# A nanobody against RNA 2',3'-cyclic phosphodiesterase

The starting design is a 122-residue nanobody (VHH) that the modelling cannot place reliably on its target, the RNA 2',3'-cyclic phosphodiesterase of Kiritimatiellales. All structures and binding effects here come from computation, and none has been measured.

Starting design: QVQLVESGGGVVQAGGSLRLSCAASGSISGAILLAWYRQAPGNVRRLVAAIIVKTNKANYEDSVRGRFTISRDNAENTVSLQMNSLKPEDTAIYYCNVVLLNESKDKIENSWGQGTQVTVSS

Target, possibly one domain of the protein: METIRAFIAVDIGDELRAHLDGLQRRLKKVHADVRWVKPPDMHLTLAFLGALPVEQITPLQVLLDGGLQQIGPFELTAAGTGYYGRRGQPRTIWAGVEDCPPLKALQQRIAELLEAGGIEFDRKPFSPHLTLGRVKGRNHTESLLGKLEKYKAVELGRARITTVELIQSLLKPHGVEYGVLHRVALCTGNA

Folding the sequences together gives this model.
């Protein structure tokens, strides 16, 4: 069975990416062993699909086109920094997202559409975040954690969310490359 | 949930035609997606054709494009699939699917029929 690696995300736009790039530059001064996410590759993921059978691509595109047409644009605020991993042993460095009921509603609709289409996805509770980097070693980890603590309650930028994307990840010798397979524009103004 | 009943399946010679019909127990005017899927022996269920209701745009699997036509009739609460120039590889159980937005509950309701067999002999 032929598959692709895929996920569904919102486009956070260039303005928020620029603010997060600025944050990354400040964090890089710690010189910790982090592979930092390039700003164009920053995603706010709504659903991880993993190995998506190629025969499910078109049905998924159609479900997204039909099921998202009545959802309008909204704003979200990125705020706070944190990490995933064991205490003191971070693996993933992220920017948080302030409570955003429209974002939660969008994610729930996508999960319902995936269920309706019989499409497998990661069913962990939705915890919106923007990955800034992935920790690859132990150098300067305490300094990194100290810097993250300084930003844990800081507003990092805002975005107007207008587009949902179906994204393929491609494993390459030099890292992961991303291709957008499908875009759904959120409706303007009428809801 | 809307209950769906397919009809129109059967045995037909290659090159022939069949028309599948799907009757809904309630109104489908609130649907967001109307579709036909098929499942051949030993395979997963695959999309054949769909209508995105708001735009009335139809989408087709490549192997059926130009041979199959999906349509709907809101007055009759039906979804149909006209199948022309049938081939042995079209042999499958065909399923009607309706995806409905229940606006009062703000919730997606997904309905499937029980399926109708189409067999195309060479």

Each step mutates the incumbent, meaning the best design so far. Mutations are always in the binder, and numbering runs sequentially along each chain instead of following an antibody scheme.

## The binder's three CDR loops

Step 1. Is L33F, in CDR1, predicted to hurt binding to the target?

Result: Yes, predicted binding suffers. Leucine gives way to a larger, flat aromatic ring, and the binder still has no dependable position, so no particular contact can be blamed.

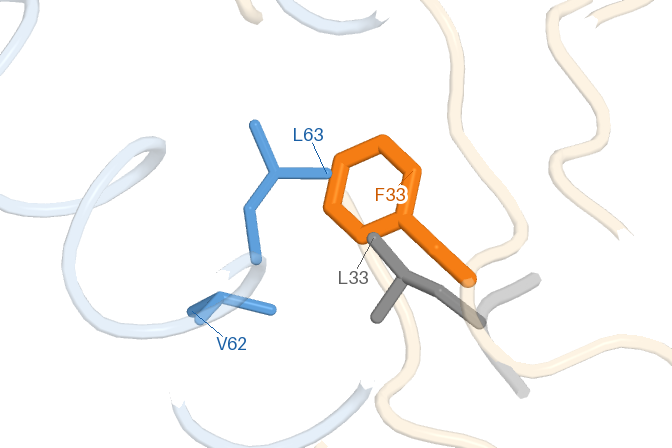
L33F near target V62 and L63, with the old side chain gray, the new one orange and target residues blue. Here and below, any dashes link polar atoms that lie close in one sampled model; a bond that most other predictions lack is treated as absent in the text.

Step 2. Would I52N in CDR2, with V99K in CDR3, be a predicted improvement on the incumbent?

Result: No, a step backward. Two hydrophobic side chains become polar, one of them charged. The placement remains uncertain, and their effects cannot be separated.

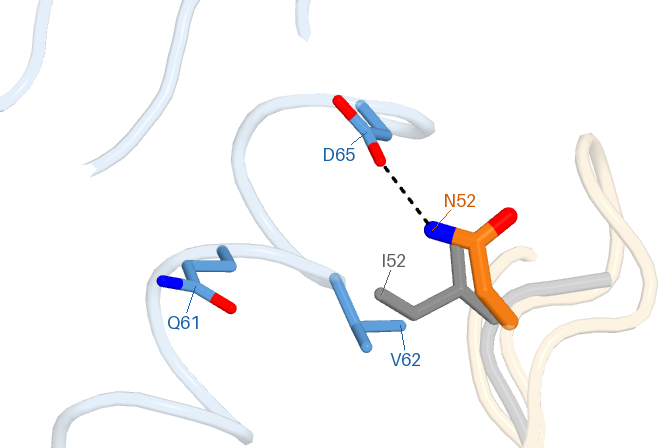
I52N with target Q61, V62 and D65, the old binder overlaid on the new pose.

Step 3. Is the CDR3 pair L101K and I108V predicted to enhance affinity, reduce it or leave it alone?

Result: Reduce it. The loop gains a positive charge and loses some hydrophobic surface, but there is no trustworthy interface to show which matters.

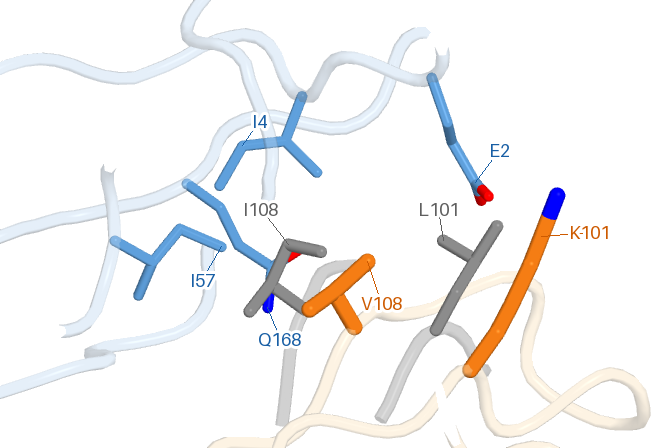
I108V and L101K with target E2, I4, I57 and Q168, the old binder overlaid on the new pose.

Step 4. Do I32T and L33K in CDR1, N59A in CDR2 and V99I in CDR3 together strengthen or weaken the modelled complex?

Result: They weaken it. CDR1 trades neighbouring hydrophobic residues for polar ones, which may be costly, though the binder is still unsettled and any of the four mutations could be responsible.

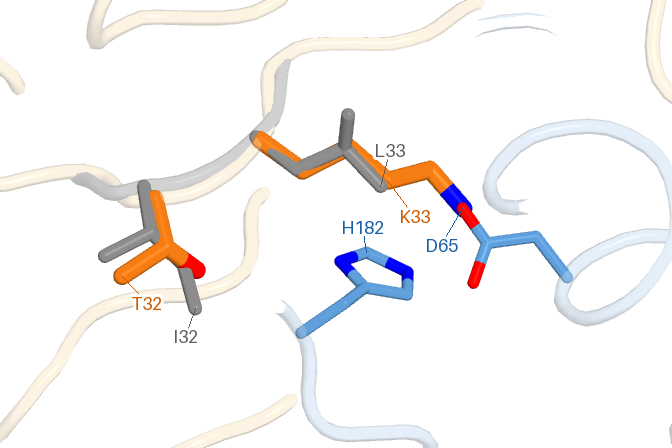
L33K and I32T with target D65 and H182, the old binder overlaid on the new pose.

Step 5. Does I108N, in CDR3, show higher predicted affinity than the incumbent?

Result: No, lower. An amide of similar size replaces isoleucine, hinting that this position prefers a nonpolar side chain. Neither version yields reliable contacts to check that against.

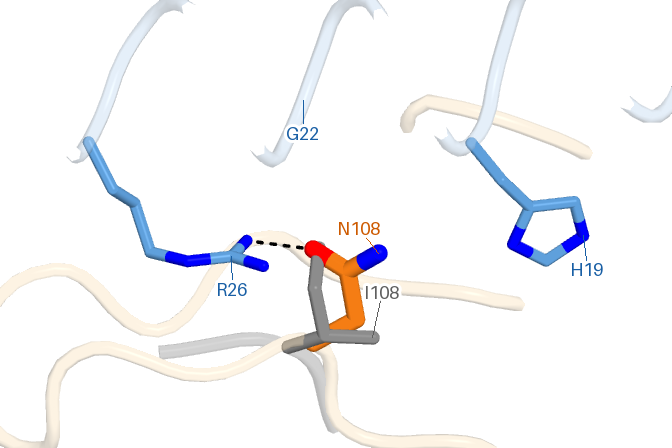
I108N with target H19, G22 and R26, the old binder overlaid on the new pose.

Step 6. Should we expect I52L in CDR2, with L101V in CDR3, to hurt binding?

Result: Yes, binding is expected to suffer. Both mutations keep the hydrophobic character while changing branching or length. The binder's position stays unresolved, leaving the loss unexplained.

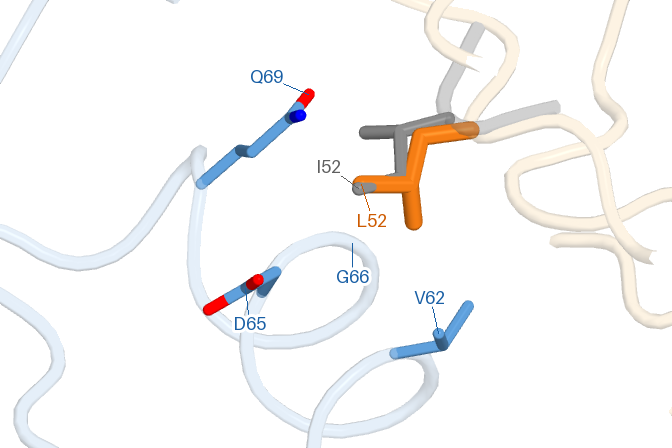
I52L with target V62, D65, G66 and Q69.

Step 7. Is L33I, in CDR1, predicted to improve on the incumbent?

Result: Yes, an improvement, and it becomes the incumbent. The binder now adopts a credible pose, with I33 resting against V62, L63 and G66 on a target helix. Glycine has no side chain, so it leaves a shallow hollow beside the valine and leucine. Isoleucine branches closer to the backbone than leucine and plausibly fills that spot better. Since leucine and phenylalanine both fare worse, shape seems to matter as well as hydrophobicity.

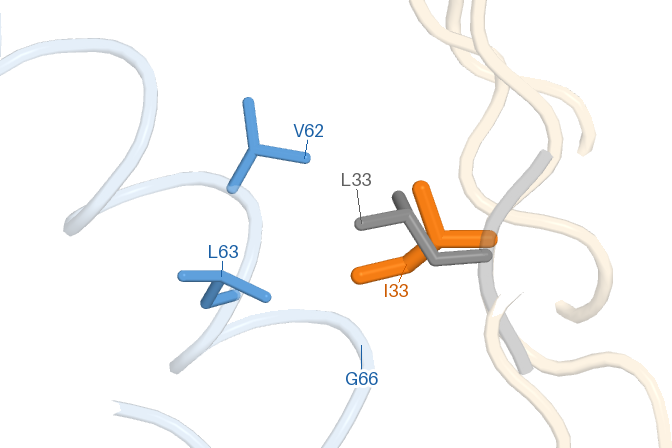
L33I with target V62, L63 and G66.

## CDR2 and CDR3

Step 8. How would you classify the predicted effect of I52D and K54Q, both in CDR2, on affinity?

Result: Strongly affinity-reducing. In the incumbent, I52 lies against target D65 and K54 against target Q69; the variant no longer docks convincingly. An aspartate beside D65 would bring negative charges together, a likely cause, although K54Q may contribute.

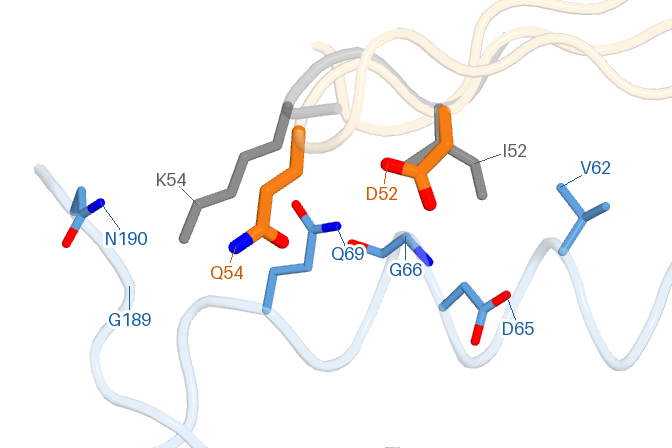
I52D and K54Q with target V62, D65, G66 and Q69, the variant overlaid on the earlier design's pose.

Step 9. Do K54S in CDR2 and D106N in CDR3 strengthen or weaken the predicted complex?

Result: They strengthen it, and both are carried forward. S54 keeps the lysine's contact with target Q69 and adds a hydrogen bond, a natural role for a short hydroxyl side chain facing an amide. N106 hydrogen-bonds to target R109, where aspartate formed a salt bridge. Binder I52 also gains contact with target V62. The pair succeeds despite giving up a charge pairing, but neither mutation can claim the credit alone.

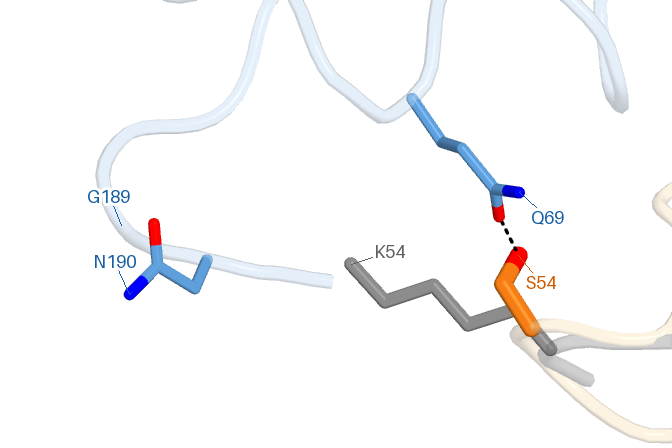
K54S with target Q69, G189 and N190.

Step 10. Does I52N by itself, in CDR2, enhance predicted affinity over the incumbent?

Result: No, it diminishes it. I52 covers target V62, D65 and G66, whereas asparagine offers a hydrogen bond to the backbone of D65. That bond apparently does not repay the lost nonpolar contact.

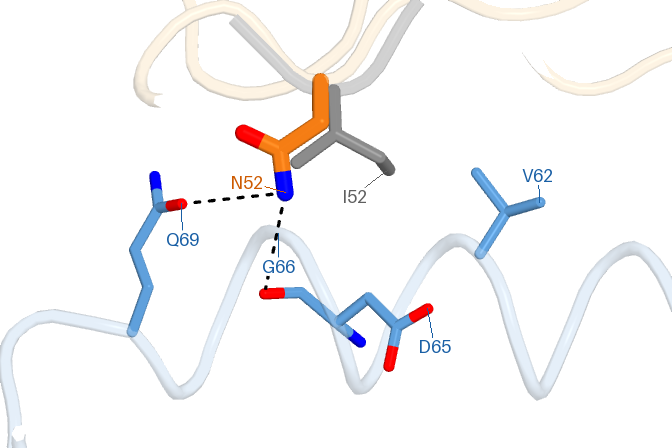
I52N with target V62, D65, G66 and Q69.

Step 11. Would N106W, in CDR3, hurt binding in the model?

Result: Yes, modelled binding suffers badly. The hydrogen bond to target R109 disappears, and tryptophan only grazes target E112. Nearby, binder I108 loses its backbone hydrogen bond to E112. The bulky ring probably shifts the loop on a charged surface that is better served by a small polar residue.

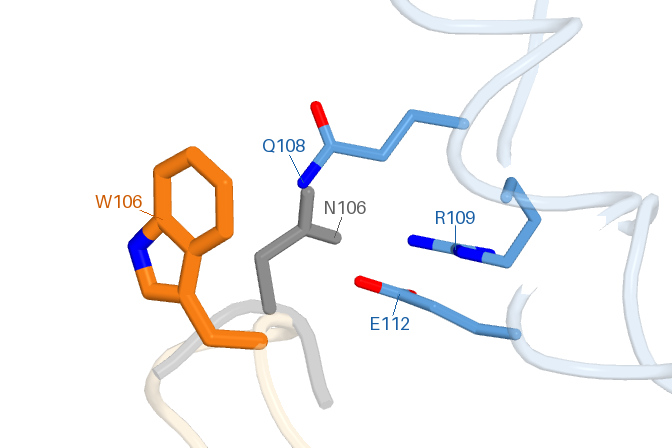
N106W with target Q108, R109 and E112.

## Across the binding face

Step 12. Is I32L in CDR1, with K107R in CDR3, a predicted improvement on the incumbent?

Result: Yes, and this variant takes over as incumbent. I32 sat against target G66; L32 instead meets G67 and Q69, perhaps because its branch lies farther from the backbone. R107, like the lysine before it, only brushes target E112, and framework V44 loses contact with target E55. The visible gain is in CDR1, but the mutations are not tested separately.

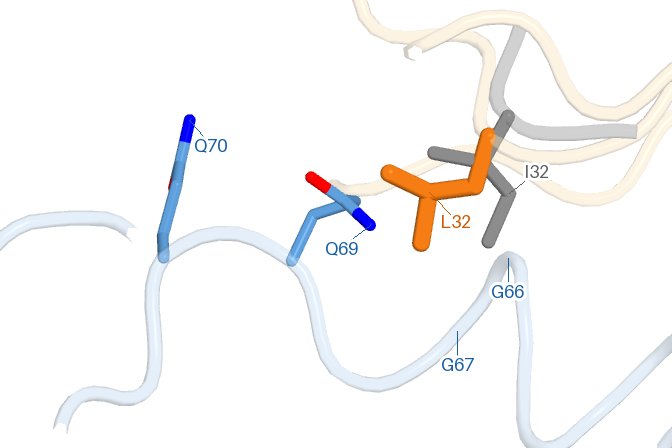
I32L with target G66, G67, Q69 and Q70.

Step 13. Are S54T in CDR2 and R107N in CDR3, taken together, predicted to be affinity-enhancing, affinity-reducing or neutral?

Result: Affinity-reducing, by a wide margin. The contacts do not explain it: T54 keeps serine's hydrogen bond and packing with target Q69, and position 107 still just skims target E112. Losing a positive charge near that glutamate could matter, as could threonine's extra methyl group.

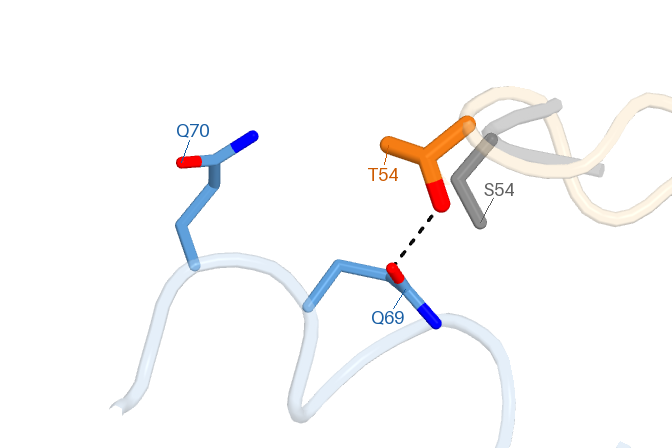
S54T with target Q69 and Q70.

Step 14. Do I52V and A58T in CDR2, with V99I and E103P in CDR3, strengthen or weaken the computed complex?

Result: They strengthen it, and all four join the incumbent. V52 stays against target D65 but gives up G66. Binder position 58 has no lasting target contact before or after. Position 99 remains at the fringe, lightly meeting target L63 and A116 instead of L63 and L113. P103 forfeits the glutamate's hydrogen bond to target Q70.

These contacts offer no obvious reason for the gain. Proline may stiffen CDR3 in a useful shape, but that is conjecture.

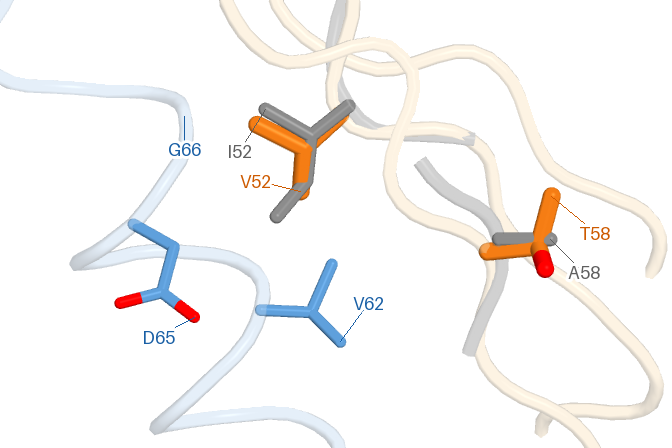
I52V and A58T with target V62, D65 and G66.

Step 15. Does I33P in CDR1, with R107Q in CDR3, show enhanced predicted affinity over the incumbent?

Result: No, it is greatly diminished. Proline retains target V62 but loses L63 and G66. In the incumbent, R107 now lies against target E112 and forms a salt bridge with it; neutral glutamine makes no sustained contact.

The changes spread. Binder L32 loses target Q69, L101 loses Q70, and N106 loses its hydrogen bond to R109. New contacts from binder L32, V44 and L47, to target G66, E55 and T58 respectively, evidently fail to compensate. Either mutation could be driving this rearrangement.

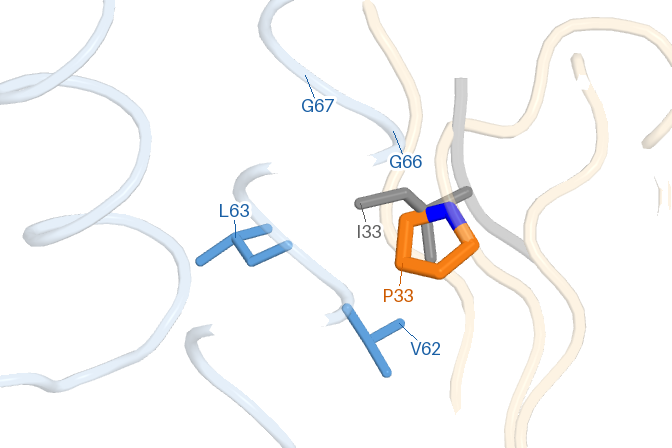
I33P with target V62, L63, G66 and G67.

## The whole interface

The best design is the one from step 14, carrying I32L, L33I, I52V, K54S, A58T, V99I, E103P, D106N and K107R. It is predicted to bind far better than the starting design, and its interface is modelled with confidence.

Final design: QVQLVESGGGVVQAGGSLRLSCAASGSISGALILAWYRQAPGNVRRLVAAIVVSTNKTNYEDSVRGRFTISRDNAENTVSLQMNSLKPEDTAIYYCNVILLNPSKNRIENSWGQGTQVTVSS

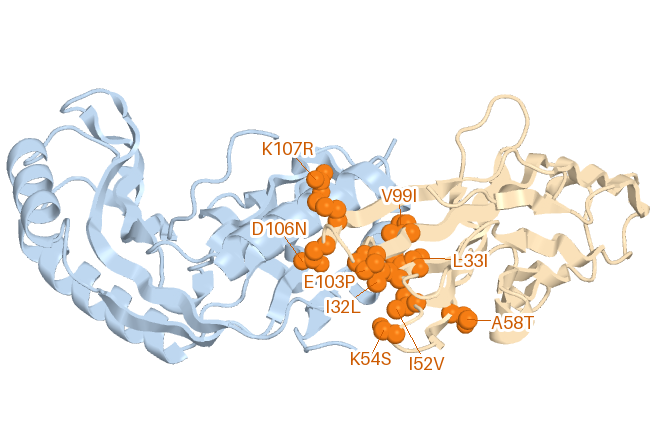
The final complex, with the target pale blue, the binder pale orange and side chains that differ from the start shown as orange spheres.

## What the target wants

Along target residues 59–70, the predictions favor mostly compact, nonpolar side chains. The clearest preference is isoleucine at binder position 33, against target V62, L63 and G66. Around it, binder L32 meets target G67 and Q69, V52 meets D65, and L101 meets Q70. Framework L47 and CDR2 N59 extend the surface to target P59 and V62, respectively. At position 54, the favored design uses a small serine to hydrogen-bond with target Q69.

On the helix bearing target R109 and E112, the predictions favor polar and charged partners around a hydrophobic anchor. Binder N106 hydrogen-bonds to target R109, and R107 pairs with E112. Binder I108 nestles against target R109, E112 and L113 while its backbone bonds to E112, and N110 contacts target A116 and bonds to its backbone.

Single mutations argue against phenylalanine or leucine at binder position 33, asparagine at 52 or 108, and tryptophan at 106. Aspartate at 52, proline at 33 and a neutral residue at 107 also look worth avoiding, though each appears only alongside another mutation in variants predicted to bind far worse.